Designing a minibinder for YjbR

How can a small helical protein grip a surface that mixes greasy and aromatic side chains with charges and exposed loop backbone? That is the problem posed by this site on YjbR, a protein from Actinomycetes. Every structure and outcome here is a computed prediction, and none is a laboratory measurement.

Target sequence: MTGESDDSDVVDPRIVARIRAICTGFPEVVEQRAWVGDRWRIRAATFAHVLLVSHGAPASYARAIGSDDIAVPVLTFSSAPPEIDALERIGLPFFRPRWSASVLGMVLPDPAAIDWDEVVELLTESYCLRAPCRLAALVDRPGD

Starting binder, 63 residues: QRRLPRDRIRAITRENYGPHYERLGISEDEFVARVAARGPTNPEAAFMAGLPLVRQLRAELAQ

Predicted structure:
Amino acid sequence: MTGESDDSDVVDPRIVARIRAICTGFPEVVEQRAWVGDRWRIRAATFAHVLLVSHGAPASYARAIGSDDIAVPVLTFSSAPPEIDALERIGLPFFRPRWSASVLGMVLPDPAAIDWDEVVELLTESYCLRAPCRLAALVDRPGD
Amino acid sequence: QRRLPRDRIRAITRENYGPHYERLGISEDEFVARVAARGPTNPEAAFMAGLPLVRQLRAELAQ
Repeated sequence: MTGESDDSDVVDPRIVARIRAICTGFPEVVEQRAWVGDRWRIRAATFAHVLLVSHGAPASYARAIGSDDIAVPVLTFSSAPPEIDALERIGLPFFRPRWSASVLGMVLPDPAAIDWDEVVELLTESYCLRAPCRLAALVDRPGD
Repeated sequence: QRRLPRDRIRAITRENYGPHYERLGISEDEFVARVAARGPTNPEAAFMAGLPLVRQLRAELAQ
């Protein structure tokens, strides 16, 4: 269509579909369409949330990205303290959502440039951090 | 399943949405009240409740 910003503040469906496929492969995951973006939960815990950062909101995300004016897809997930420390040192595409000490964010590039092996690894660890031990034990590690 | 205290809701919403309140035509107190009405029980829920509210308010201004 046009090159104007006529999108409705949604993440590219191709990105969402790949994340959904990863998340729904884990035991007992519930997909919940958030009012903004999509999230995947185990029991009462969200372990993955994908959303579009647009119009400078959420402000803490926009600040970390360094722009208020572009629309950027973001994936947030649970992470353990050593991993948060390591990934935060890298900087972008990683950033810290400031509403939780145990959640990390990742800016997503164009779909063709996403490192899906990395996304699988991050989401597998996120799920296992939130899931009851017996369910986490059922999860196959990324083999290759 | 206890509701998150109002002061915690205010802190989370201010951090993530506060820079937008004036241009959205809403006071901090009213934004906090609307999020609190959703009954969040944890920081994630408070954060999540603010996302659609910001989008709703922006859409109302675009009319």

The binder meets the target through its first and third helices. Each mutant changes a binder residue in the incumbent, the best design so far, and is compared with that incumbent.

Problem: Binder R58, in helix 3, rests against target H55 and hydrogen-bonds to it. Would R58->A make the binder better?

Solution: Probably not; predicted binding is worse. The mutant cannot be placed reliably, though alanine presumably lacks the reach and polar tip that engage the histidine.

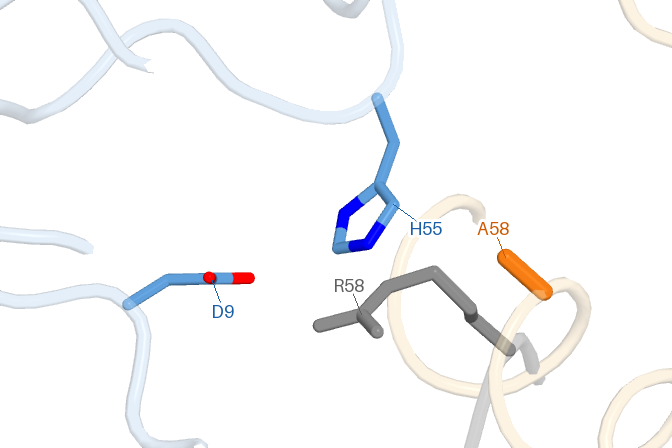
R58->A near target D9 and H55, with the old side chain gray, the new one orange and target residues blue. Dashes in these pictures mark polar contacts in a single prediction; a bond that most other predictions lack is treated as absent in the text.

Problem: Binder P19, in helix 1, lies against target A59. What happens to binding if we go with P19->M?

Solution: Predicted binding gets much weaker, and the docking becomes uncertain. A long, flexible methionine may be a poor substitute for a compact ring that also constrains the backbone.

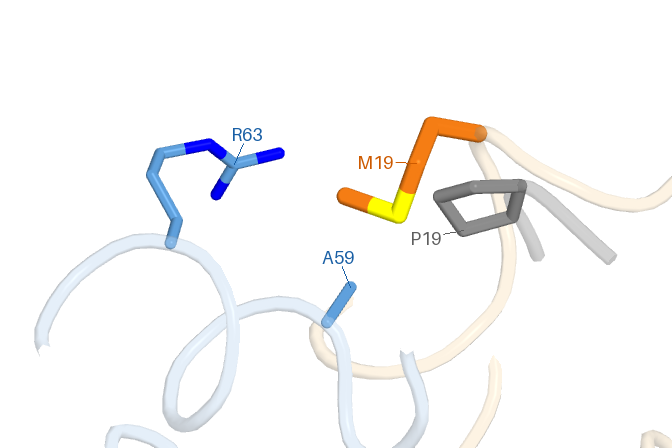
P19->M near target A59 and R63.

Problem: Binder H20, in helix 1, contacts target G56 and A57 and hydrogen-bonds to the former's backbone. Following H20->D, how does the mutant compare with the incumbent?

Solution: It is predicted to bind far better and becomes the incumbent. D20 settles against target A59. Binder N16 gains a backbone hydrogen bond with target S60, and binder E15 a salt bridge with target R98, although a few other contacts lapse. The smaller side chain may let helix 1 seat more snugly.

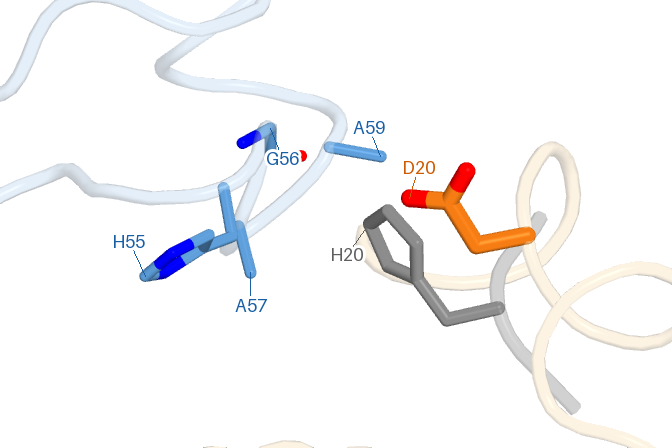
H20->D near target H55, G56, A57 and A59.

Problem: Binder L51, in helix 3, packs against target V36 and P58. Does L51->G push affinity up or down?

Solution: Sharply down, in the prediction. Glycine only grazes target W35, and binder M48 loses target W99. Removing leucine probably leaves a hydrophobic gap, and glycine also tends to loosen helices.

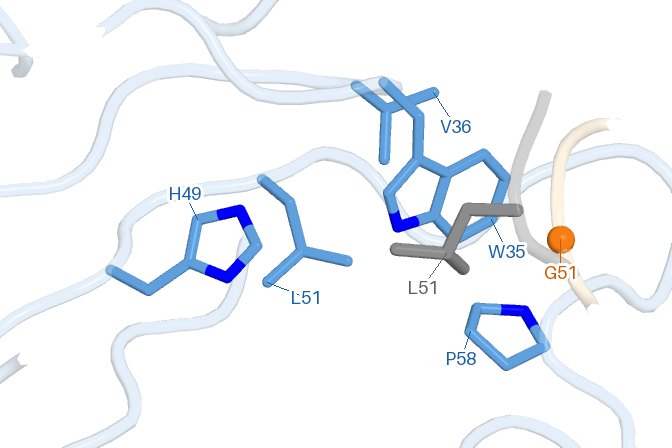
L51->G near target W35, V36, H49, L51 and P58.

Problem: Binder P52, in helix 3, sits against target W35 and V36. Would P52->I be an improvement?

Solution: Probably not; modelled binding looks far worse. Isoleucine keeps target W35 but loses V36, while binder M48 parts from target W35 and W99. Proline's compact shape seems to matter more than hydrophobicity alone.

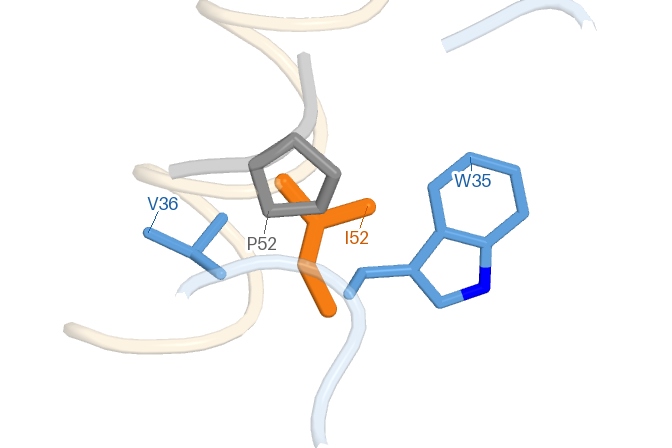
P52->I near target W35 and V36.

Problem: Binder F47, in helix 3, touches target P58, Y61 and W99. What does F47->M do to binding?

Solution: Little; predicted binding is roughly unchanged, and F47 stays. Methionine retains target P58 and Y61 but not W99, the binder shifts, and its N16 rearranges its hydrogen bonds. A flexible hydrophobic chain can apparently do much of the ring's work.

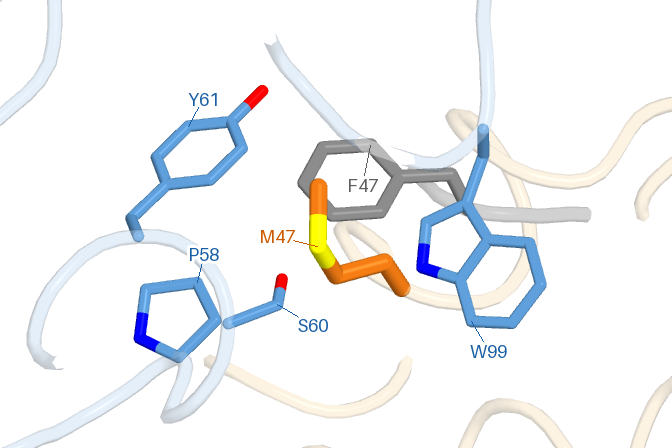
F47->M near target P58, S60, Y61 and W99.

Problem: Binder R55, in helix 3, hydrogen-bonds to the backbone of target D9 and L52 and lies against D9 and V36. How does R55->T compare with the incumbent?

Solution: It is expected to bind far worse. Threonine merely brushes target D7 and V36, and binder R58 loses its salt bridge with target D9. The side chain is probably too short to reach arginine's backbone partners.

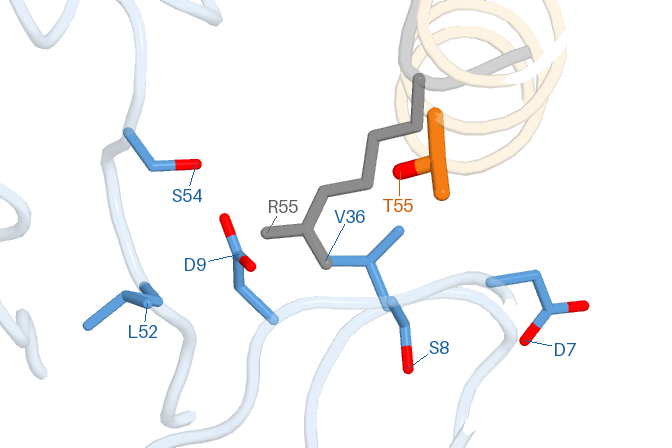
R55->T near target D7, D9, V36 and L52.

Problem: Consider binder R55 again, with its hydrogen bonds to the backbone of target D9 and L52. Does R55->Q raise or lower affinity?

Solution: It lowers predicted affinity, though less than threonine does. Glutamine still packs against target V36 but makes neither hydrogen bond. Its length may preserve some packing, while its amide seems unable to replace arginine's guanidinium group.

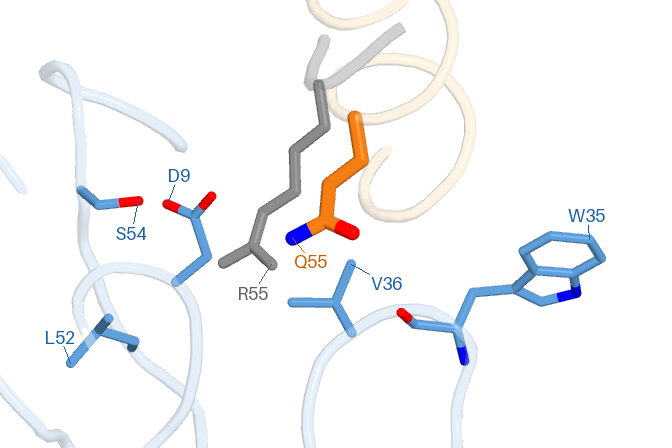
R55->Q near target D9, W35, V36 and L52.

Problem: Binder P52 contacts target W35 and V36. Would an aromatic ring, P52->F, make the binder better?

Solution: Probably not; predicted binding is much worse. Like isoleucine, phenylalanine touches target W35 without V36, and binder M48 again loses target W99. Extra bulk may hold the helix away from the surface.

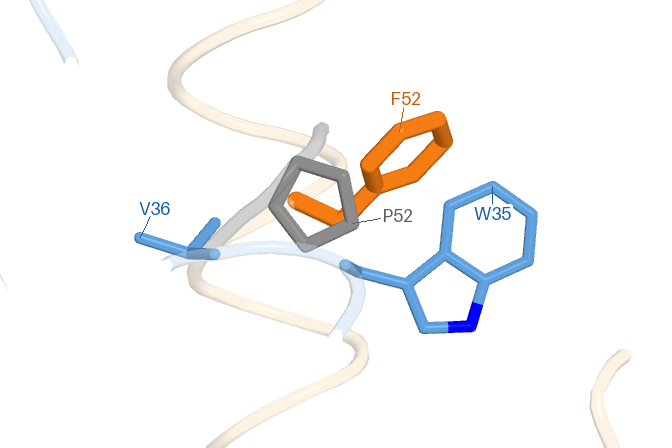
P52->F near target W35 and V36.

Problem: In the incumbent, binder R58 forms a salt bridge with target D9 and leans on H55. What happens with R58->Q?

Solution: Modelled binding weakens. Glutamine only skims target S54, H55 and A57 and, being neutral, forms no salt bridge. Together with the alanine mutant, this suggests a preference for arginine's reach and charge.

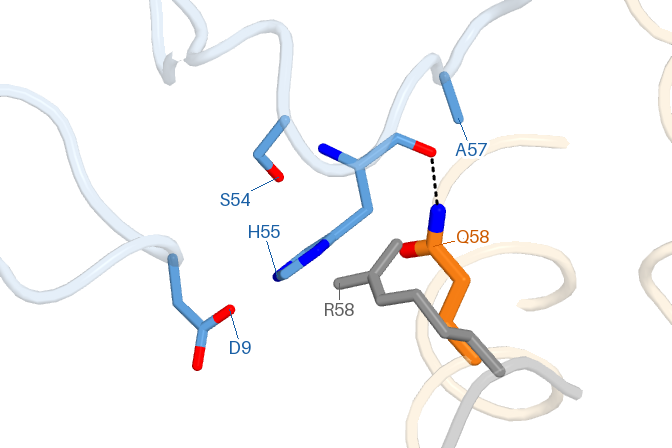
R58->Q near target D9, S54, H55 and A57.

Problem: Binder P43, in helix 3, makes only glancing contact with target W99. Following P43->E, how does the mutant compare?

Solution: It is predicted to bind far worse, with no dependable placement on the target. So light a contact does not explain the loss, though a longer, charged side chain may be unwelcome beside the tryptophan.

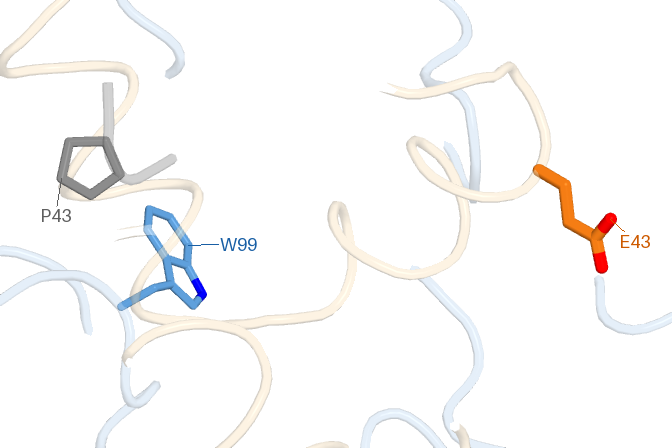
P43->E laid onto the earlier design's pose, near target W99.

Problem: Binder A49, in helix 3, touches target W35. Does A49->M move affinity up or down?

Solution: Neither way, the prediction suggests, so A49 stays. Methionine also touches target W35, while binder M48 loses that contact. The change may simply trade one contact for another.

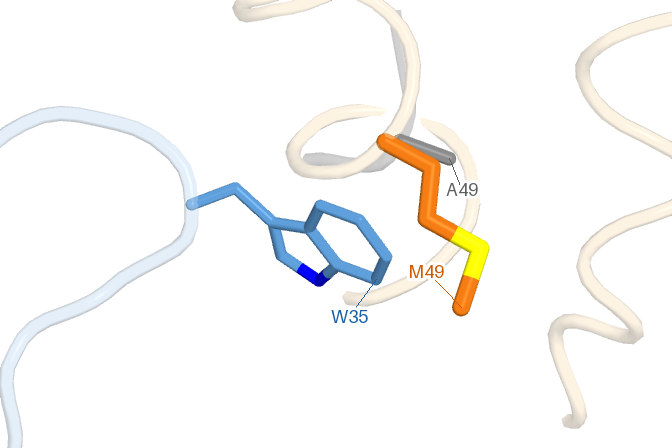
A49->M near target W35.

Problem: Binder E15, in helix 1, packs against target R98 and forms a salt bridge with it. Would E15->L improve the binder?

Solution: Probably not; computed binding looks worse. Leucine keeps the packing but cannot pair with the charge, a likely cost. Over in helix 3, binder R55 also loses its hydrogen bonds to the target backbone.

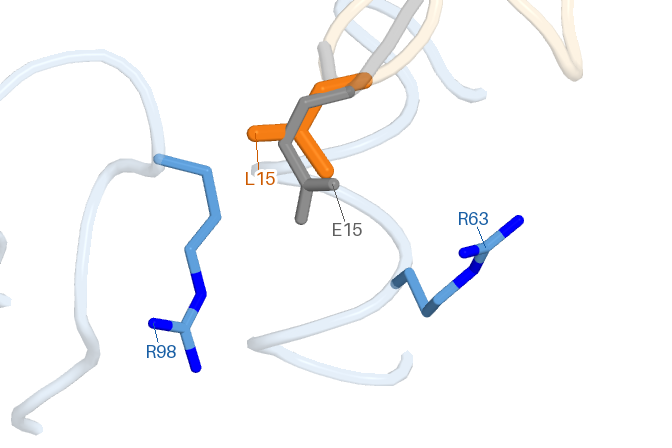
E15->L near target R63 and R98.

Problem: Binder M48, in helix 3, nestles among target W35, H49 and W99. What happens to binding with M48->W?

Solution: It is predicted to weaken greatly, and no trustworthy arrangement emerges. A broad, rigid indole probably cannot fit among these rings as a slender methionine does.

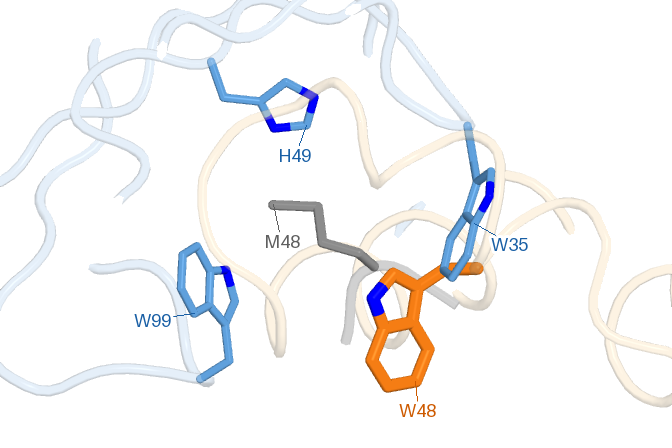
M48->W laid onto the earlier design's pose, near target W35, H49 and W99.

Problem: Return to binder P43, which just grazes target W99. How does P43->A compare with the incumbent?

Solution: It is predicted to bind better and becomes the incumbent, carrying D20 with it. Alanine also just grazes target W99. Binder D20 gains contact with target A57 and P58, while binder R38 and A49 leave target W35. The local contacts do not explain the gain; perhaps alanine relaxes the helix without glutamate's length or charge.

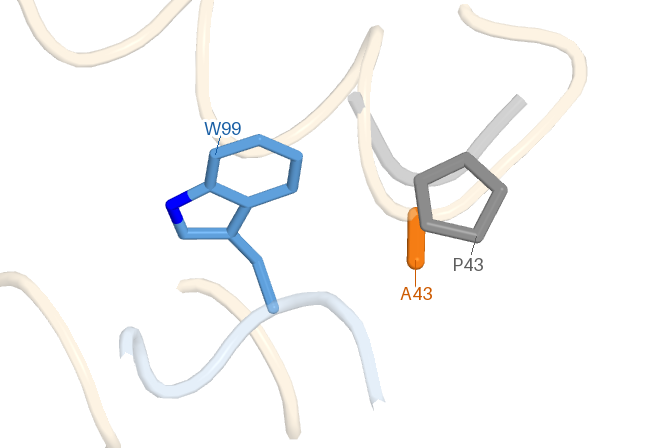
P43->A near target W99.

Problem: Binder A49 now has no consistent contact with the target. Does A49->K push affinity up or down?

Solution: Far down, by prediction, and the binder's placement becomes doubtful. Since methionine was tolerated in the previous incumbent, charge is a likelier cause than length, possibly through repulsion from target R39.

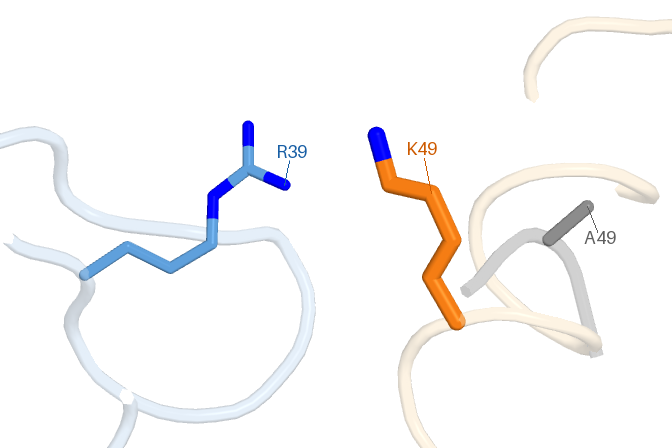
A49->K laid onto the earlier design's pose, near target R39.

Problem: Binder P52 still rests on target W35 and V36. Would P52->F make the binder better now that A43 is present?

Solution: Probably not; predicted binding is again far worse. Phenylalanine keeps only target W35, and binder D20 loses its hold on target A57, P58 and A59. Binder E44 gains a salt bridge with target R39, but that apparently cannot offset the poorer fit.

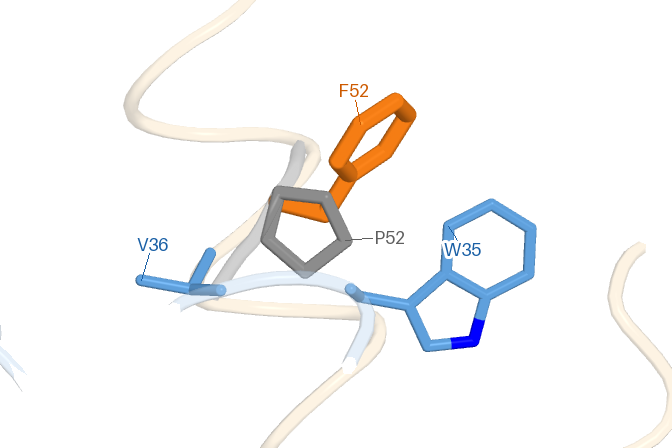
P52->F in the A43 design, near target W35 and V36.

Problem: Binder M48 now packs against target H49 and W99. What happens if we go with M48->D?

Solution: Predicted binding gets much weaker. Aspartate forms a salt bridge with target R39, and binder R58 gains one with target D9, but position 48 loses its packing against the rings. As with tryptophan, the likely loss is methionine's pliable hydrophobic fit.

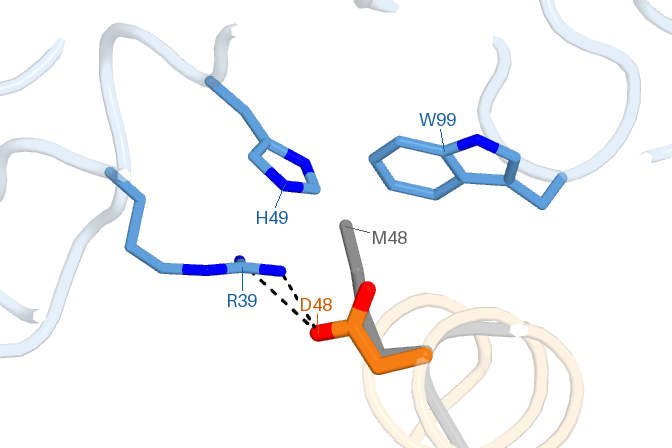
M48->D near target R39, H49 and W99.

The best design overall carries H20->D and P43->A. It is predicted to bind far better than the starting binder, and its modelled interface is confident.

Final sequence: QRRLPRDRIRAITRENYGPDYERLGISEDEFVARVAARGPTNAEAAFMAGLPLVRQLRAELAQ

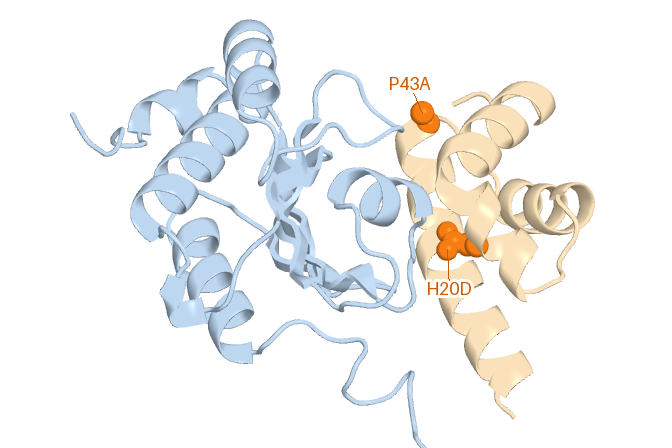
The whole final complex, with the target pale blue, the binder pale orange and the side chains changed from the start as orange spheres.

On binder helix 3, the predictions favor a closely fitted hydrophobic face: phenylalanine or methionine at 47 against target P58 and Y61, methionine at 48 against target H49 and W99, leucine at 51 against target V36 and P58, and proline at 52 against target W35 and V36. They favor arginine at 55, reaching the backbone of target D9 and L52, arginine at 58 beside target H55, and alanine at 43.

On binder helix 1, they favor glutamate at 15, pairing with target R63 and R98, with proline at 19 and aspartate at 20 against the target stretch around A59. Binder N16 hydrogen-bonds to target A59, S60 and R98, although no mutant tests it.

The predictions argue against added bulk at binder positions 19, 48 and 52, glycine at 51, shorter neutral residues at 55 and 58, and removing the charge at 15. They also disfavor glutamate at 43, lysine at 49 and aspartate at 48, where even a new salt bridge does not appear to repay the lost packing.